# Nanobody substitutions against a Planctomycetota helix-turn-helix protein

The target is a helix-turn-helix type 11 domain-containing protein from Planctomycetota.

Target sequence, possibly a single domain: MADIFSVEKSQLRRLMTLCRHLQPKTGTPMSQLMAKGKASRRTIYRDFVSLKEFGIKVELCQGGYYIRQSTAKCKQMFVDSLRKSLDKLIASCM

Starting nanobody, numbered sequentially rather than by an antibody scheme: QVQLVESGGGLVQVGGSLRLSCVVSGSDFSLAILGWYRQAPGKRREMVADIYWDGTAEYAGSVKGRFTISRDNAKKTSYLQMNNVKPEDTGVYYCRLDLRRAYWGQGTQVTVSS

All structures and binding effects here are computed estimates that await experimental confirmation.

## Step 1: Y52V, T56S, L99I

With Y52V, T56S and L99I, predicted binding drops sharply, and no reliable complex emerges. Originally, binder Y52 and T56 rest against target R41, Y52 also meets target Y45, and L99 covers target V49. The smaller CDR2 side chains may leave this surface underfilled. The starting design remains the template, the best design so far.

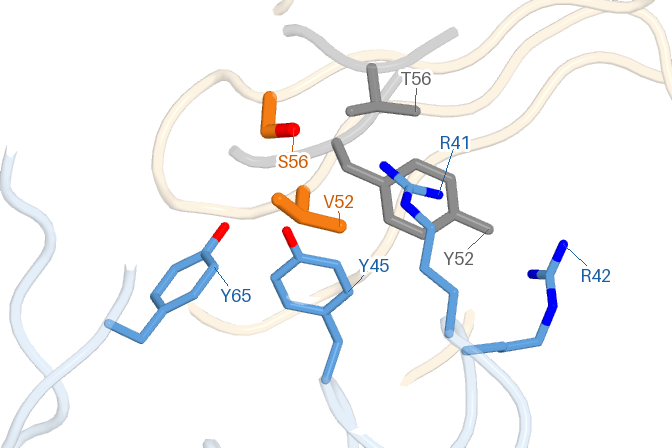
Y52V and T56S near target R41 and Y45, with old side chains gray, new ones orange and target residues blue. Throughout, dashed lines are the polar contacts of just the one model drawn; a bond that most other predictions lack is treated as absent in the text.

## Step 2: L31R, I33L, D50S

Compared with the template, L31R, I33L and D50S are predicted to reduce affinity greatly. The placement becomes uncertain. Arginine replaces a CDR1 leucine lying against target V49 and K52, possibly inviting charge repulsion. I33L reshapes a contact with target R42 and Y45, and D50S removes a salt bridge partner of R42.

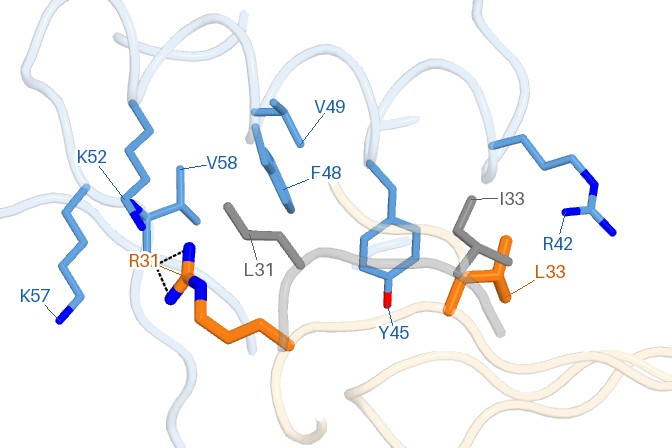
L31R and I33L near target R42, Y45, V49 and K52.

## Step 3: L31E, R96P, R100F

L31E, R96P and R100F produce much weaker predicted binding. No dependable pose results. Removing binder R96 could ease repulsion from target R42 and R46, but proline may distort CDR3. Meanwhile, E31 brings charge to a nonpolar contact, and F100 cannot keep the salt bridge to target E53.

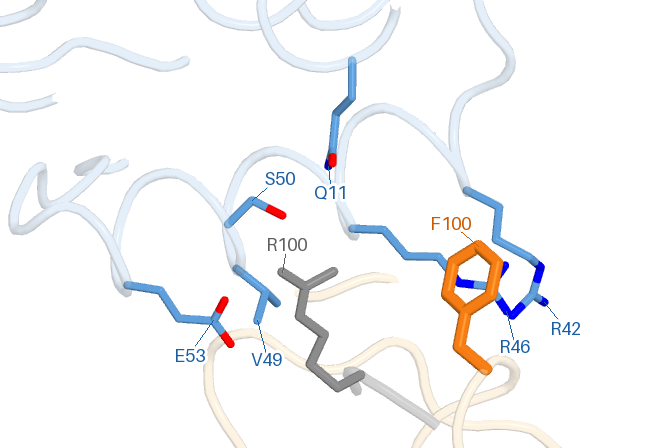
R100F overlaid on the template's pose, near target V49 and E53.

## Step 4: L31W, W53Y, T56V

The L31W, W53Y, T56V variant shows a predicted gain in affinity and becomes the template. Where L31 touches target V49 and K52, W31 lies against target Y45, F48, V58 and Y65, a largely aromatic patch that plausibly suits a broad indole ring.

Binder Y53 keeps only Y45 of the tryptophan's partners, giving up target E59, L60 and Y65, while V56 stays on target R41. Binder D54 trades its hydrogen bond to Y65 for a salt bridge with R41 and contact with Y45, which binder I33 leaves. The gain belongs to the three substitutions jointly.

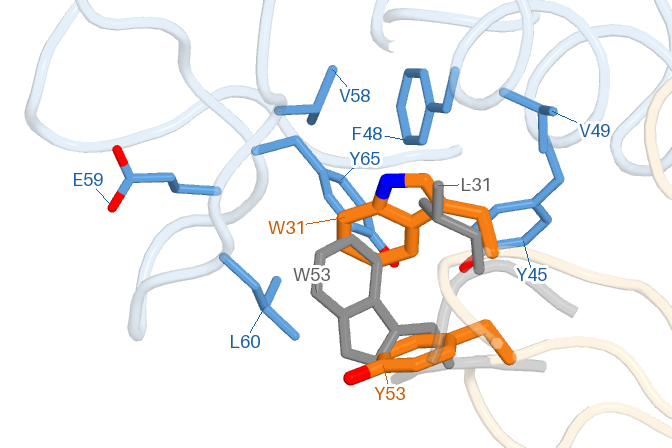
L31W and W53Y near target Y45, F48, V58 and Y65.

## Step 5: D28Y, D54N

When D28Y and D54N are introduced, the modelled complex is far weaker. Its geometry is unresolved. Each substitution neutralizes a binder aspartate, D28 paired with target K52 and D54 with target R41, so lost charge pairing is a likely cause.

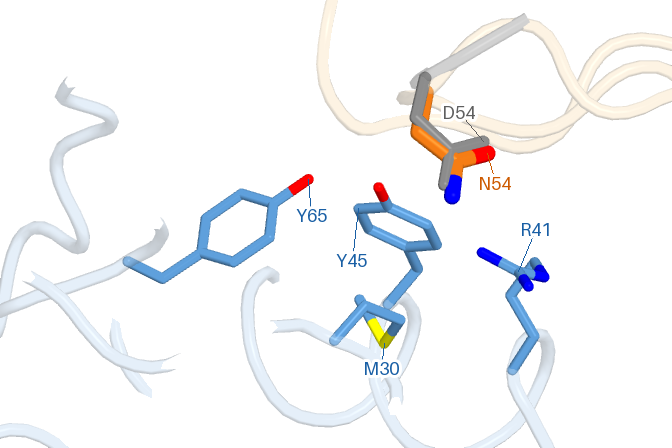
D54N overlaid on the template's pose, near target R41 and Y45.

## Step 6: W31L, V56T

In predicted binding, the W31L, V56T variant is severely impaired. Leucine reaches only target F48 of the tryptophan's patch, while T56 still meets target R41. Binder D54 shifts its hydrogen bond from target Y45 back to Y65, and I33 regains Y45. Only W53Y survives from step 4, so that gain appears to require W31, V56 or both.

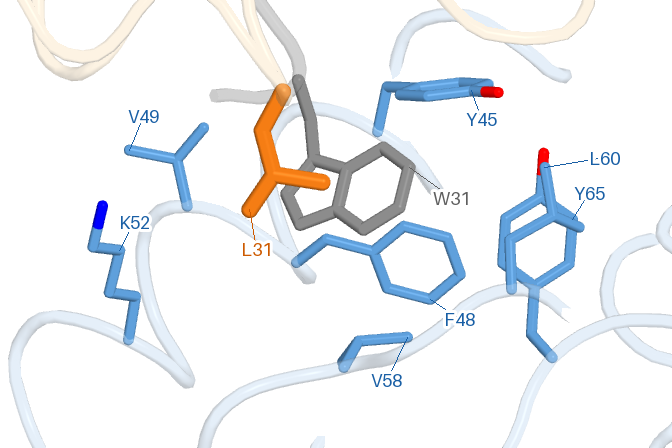
W31L near target Y45, F48, V58 and Y65.

## Step 7: I33D, D50Q, D98Y

With I33D, D50Q and D98Y, expected binding falls steeply. In the template, all three positions contact target R42, the aspartates through salt bridges. The new D33 apparently cannot compensate for them, although no trustworthy pose shows why.

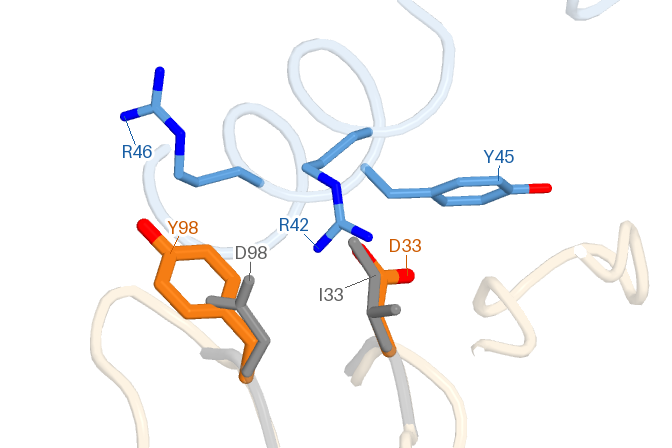
D98Y and I33D overlaid on the template's pose, near target R42 and R46.

## Step 8: S30R, Y52W, Y53N

S30R, Y52W and Y53N are predicted to cost much of the template's affinity. The binder has no clear placement. R30 adds positive charge near target K52, which serine only grazes. W52 may crowd the tyrosine's site against target R41, R42 and Y45, and N53 removes a ring from Y45.

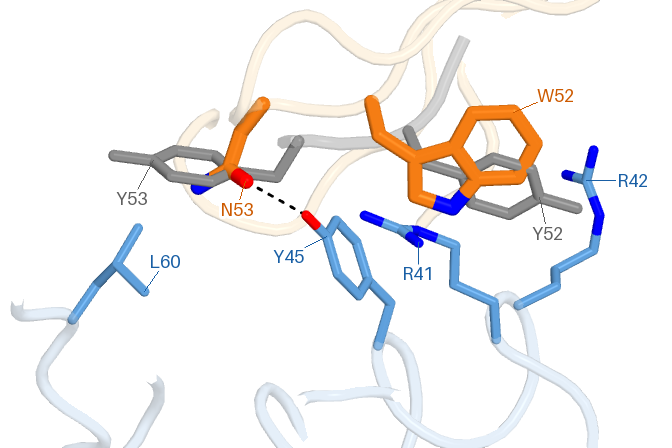
Y52W and Y53N near target R41, R42 and Y45.

## Step 9: I33R, D50H, Y52D

I33R, D50H and Y52D yield far weaker computed binding. No settled arrangement appears. Target R42 would face an arginine instead of isoleucine and lose an acidic partner, while D52 lacks the ring that spans target R41, R42 and Y45.

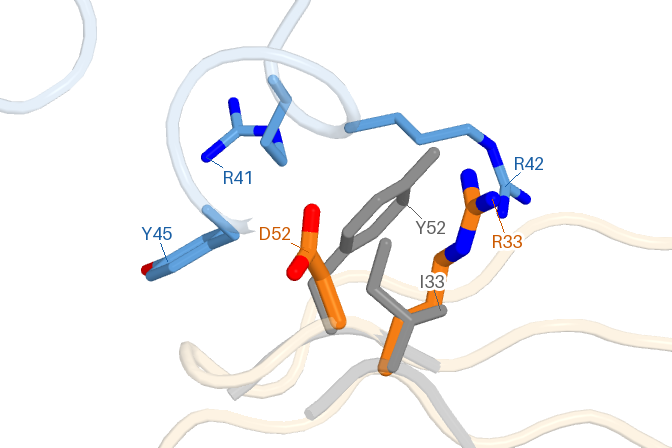
Y52D and I33R overlaid on the template's pose, near target R41, R42 and Y45.

## Step 10: S30D, I33N, R100F

The S30D, I33N, R100F variant shows a large predicted loss in affinity. Its pose is doubtful. D30 could complement target K52, but N33 replaces nonpolar contact with target R42, and F100 can supply neither the arginine's hydrogen bond to target S50 nor its salt bridge to target E53.

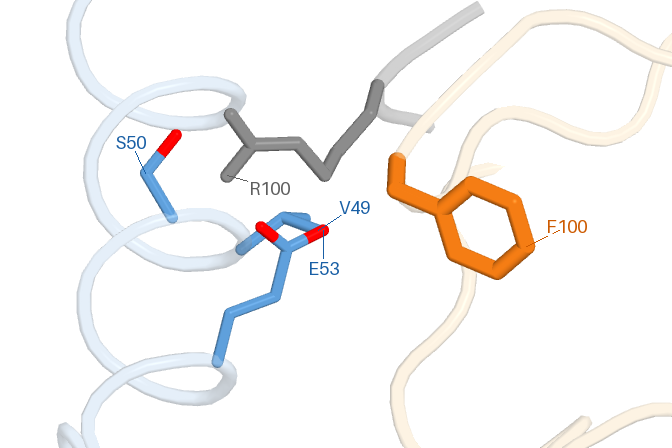
R100F near target V49, S50 and E53.

## Step 11: Y52T, D54N, D98L

Once Y52T, D54N and D98L are introduced, the predicted complex is much weaker. It lacks a convincing geometry. Binder D54 and D98 normally pair with target R41 and R42, respectively, and Y52 touches both, so the two arginines probably lose charge pairing and packing together.

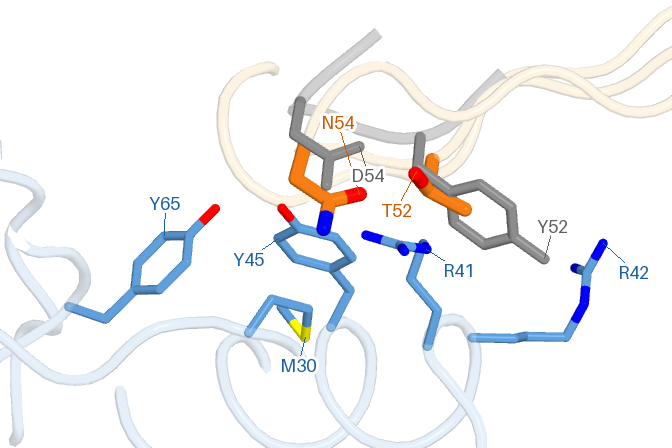
D54N and Y52T overlaid on the template's pose, near target R41, R42 and Y45.

## Step 12: I33F, Y53G, D54R

In modelled binding, the I33F, Y53G, D54R variant is heavily impaired. No firm pose is found. Phenylalanine adds bulk beside target R42, glycine removes the side chain on target Y45, and R54 would confront target R41 with a like charge.

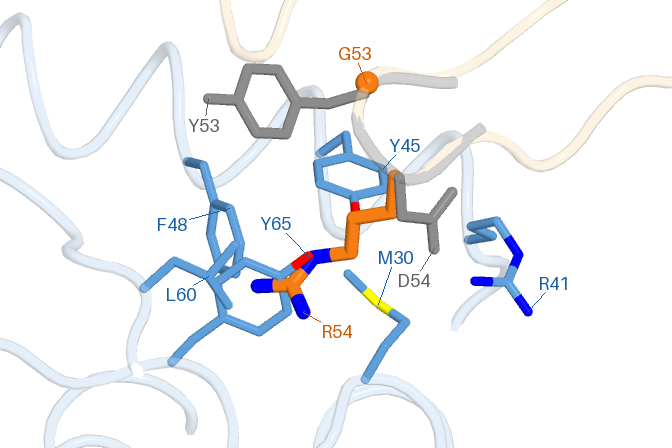
D54R and Y53G overlaid on the template's pose, near target R41 and Y45.

## Step 13: D50W, D54Q, R100Y

With D50W, D54Q and R100Y, predicted binding declines sharply. The new contacts cannot be assigned, but these neutral side chains rule out the original salt bridges to target R42, R41 and E53, respectively.

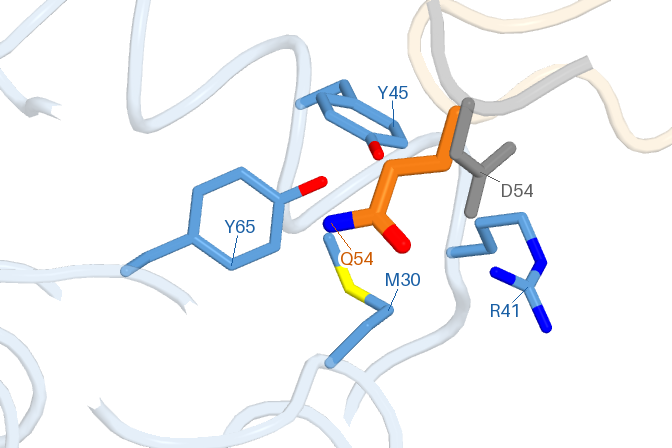
D54Q overlaid on the template's pose, near target R41 and Y45.

## Step 14: S30L, D54S

Relative to the template, S30L and D54S are predicted to lower affinity greatly. Binder position 30 stays peripheral, brushing target K57 instead of K52. S54 only skims target Y45 and Y65, losing the aspartate's salt bridge to target R41 and hydrogen bond to Y45. Binder Y53 also leaves Y45, although I33 gains it. This suggests that D54 helps seat CDR2.

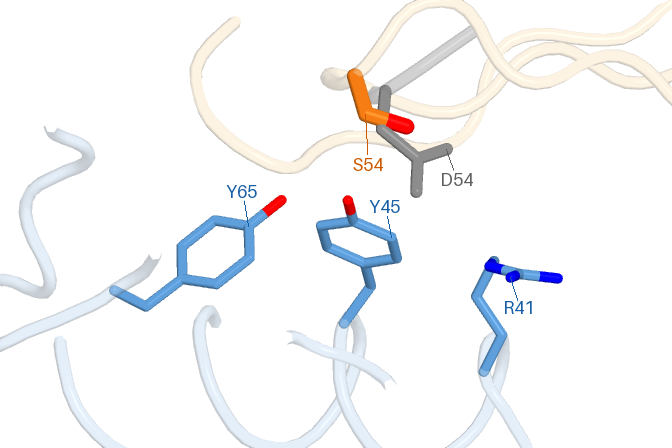
D54S near target R41, Y45 and Y65.

## Step 15: D50S, V56P

D50S and V56P produce tighter predicted binding, and this variant becomes the template. Binder S50 gives up the salt bridge to target R42 and makes no lasting contact, while P56 keeps valine's place against target R41. In CDR3, L99 moves from target V49 to Y45 and R46, gaining a backbone hydrogen bond to R46, and R100 packs less against target E53.

Proline may stiffen CDR2, and binder D98 may suffice to pair with R42, but neither substitution is isolated. D50S also appears in step 2, so its effect cannot be judged from that loss.

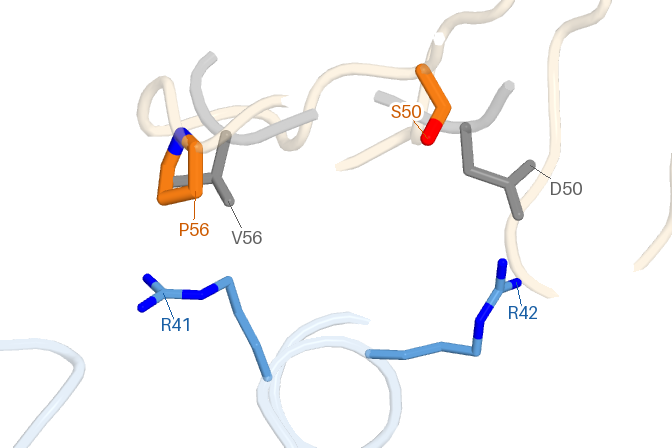
V56P and D50S near target R41 and R42.

## Step 16: Y52E, D54E

The Y52E, D54E variant shows a steep predicted loss in affinity. Its placement is unreliable, even though glutamates complement target R41 and R42 in charge. Shape probably matters too: E52 lacks the ring, and the longer E54 may not reproduce the aspartate's bonds to target R41 and Y45.

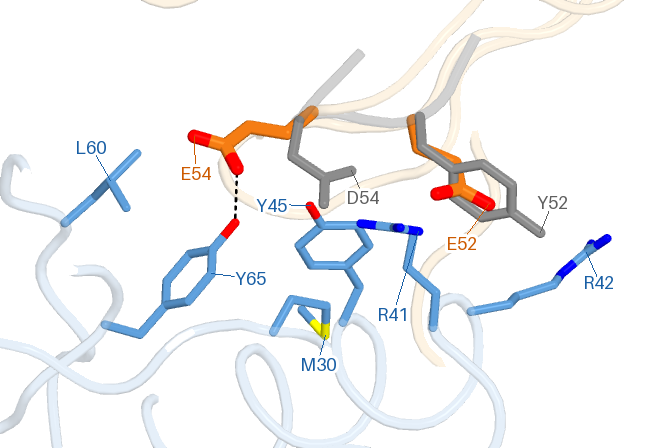
D54E and Y52E near target R41, R42 and Y45.

## Step 17: W31L, A102P

When W31L and A102P are introduced, the computed complex is far weaker. No credible pose remains. As in step 6, the indole is withdrawn from target Y45, F48, V58 and Y65. Binder A102 has no consistent target contact, but proline could disturb CDR3.

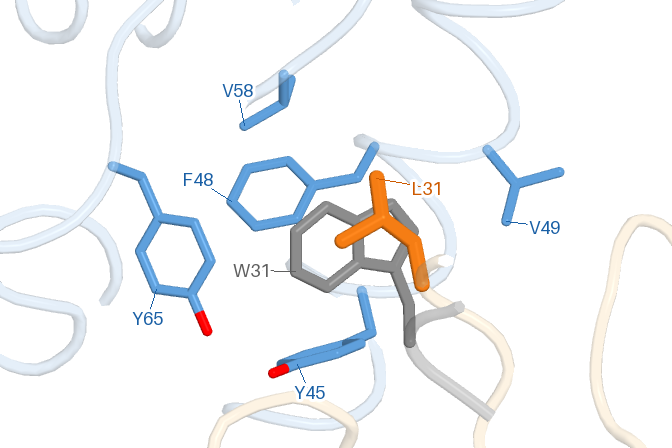
W31L near target Y45, F48, V58 and Y65.

## Step 18: D54L, D98S

In predicted binding, the D54L, D98S variant is greatly impaired. The binder's position is again uncertain. With D50 already replaced, these substitutions remove the remaining salt bridge partners of target R41 and R42, a likely reason for the loss.

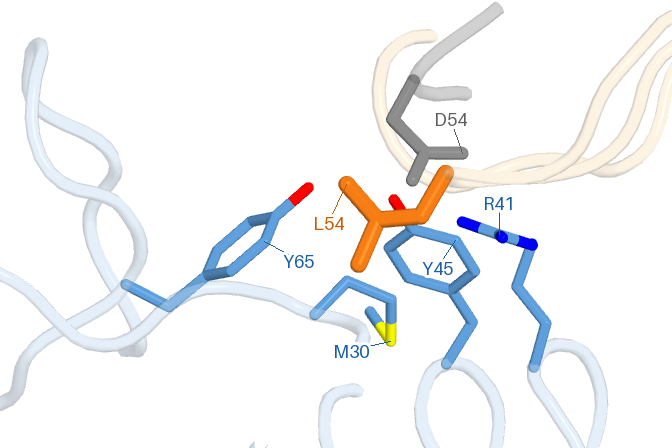
D54L overlaid on the template's pose, near target R41 and Y45.

## What the predictions favor

The best design comes from step 15 and carries L31W, D50S, W53Y and T56P relative to the start. Its predicted binding is far better than the starting nanobody's, and its interface is modelled with moderate confidence.

Final sequence: QVQLVESGGGLVQVGGSLRLSCVVSGSDFSWAILGWYRQAPGKRREMVASIYYDGPAEYAGSVKGRFTISRDNAKKTSYLQMNNVKPEDTGVYYCRLDLRRAYWGQGTQVTVSS

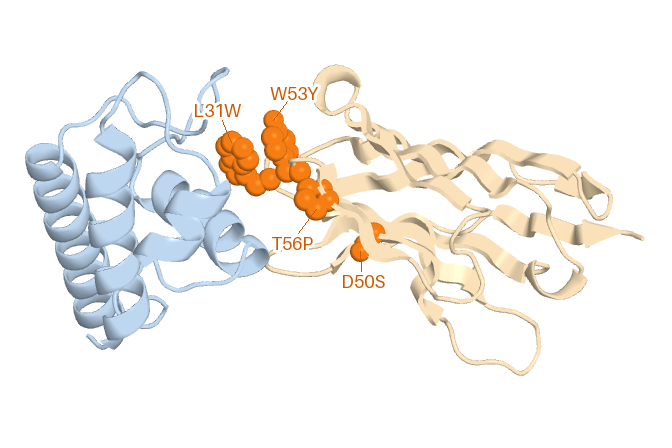
The final complex, with the target pale blue, the binder pale orange and side chains that differ from the start as orange spheres.

The predictions favor aromatic side chains around target Y45: binder W31, which also covers target F48, V58 and Y65, together with Y52 and Y53. Target R41 and R42 appear to want both charge pairing, from binder D54 and D98, and compact nonpolar neighbors, P56 and I33. The additional acid at binder position 50 is dispensable alongside P56. In CDR3, L99 supplies nonpolar contact with target Y45 and R46, and R100 pairs with target E53.

Because substitutions always come in groups, these preferences are inferences. The predictions argue against returning binder W31 to leucine, replacing Y52 or D54 even with similar residues, removing the charges of D98 or R100, and placing positive side chains beside the target's arginines.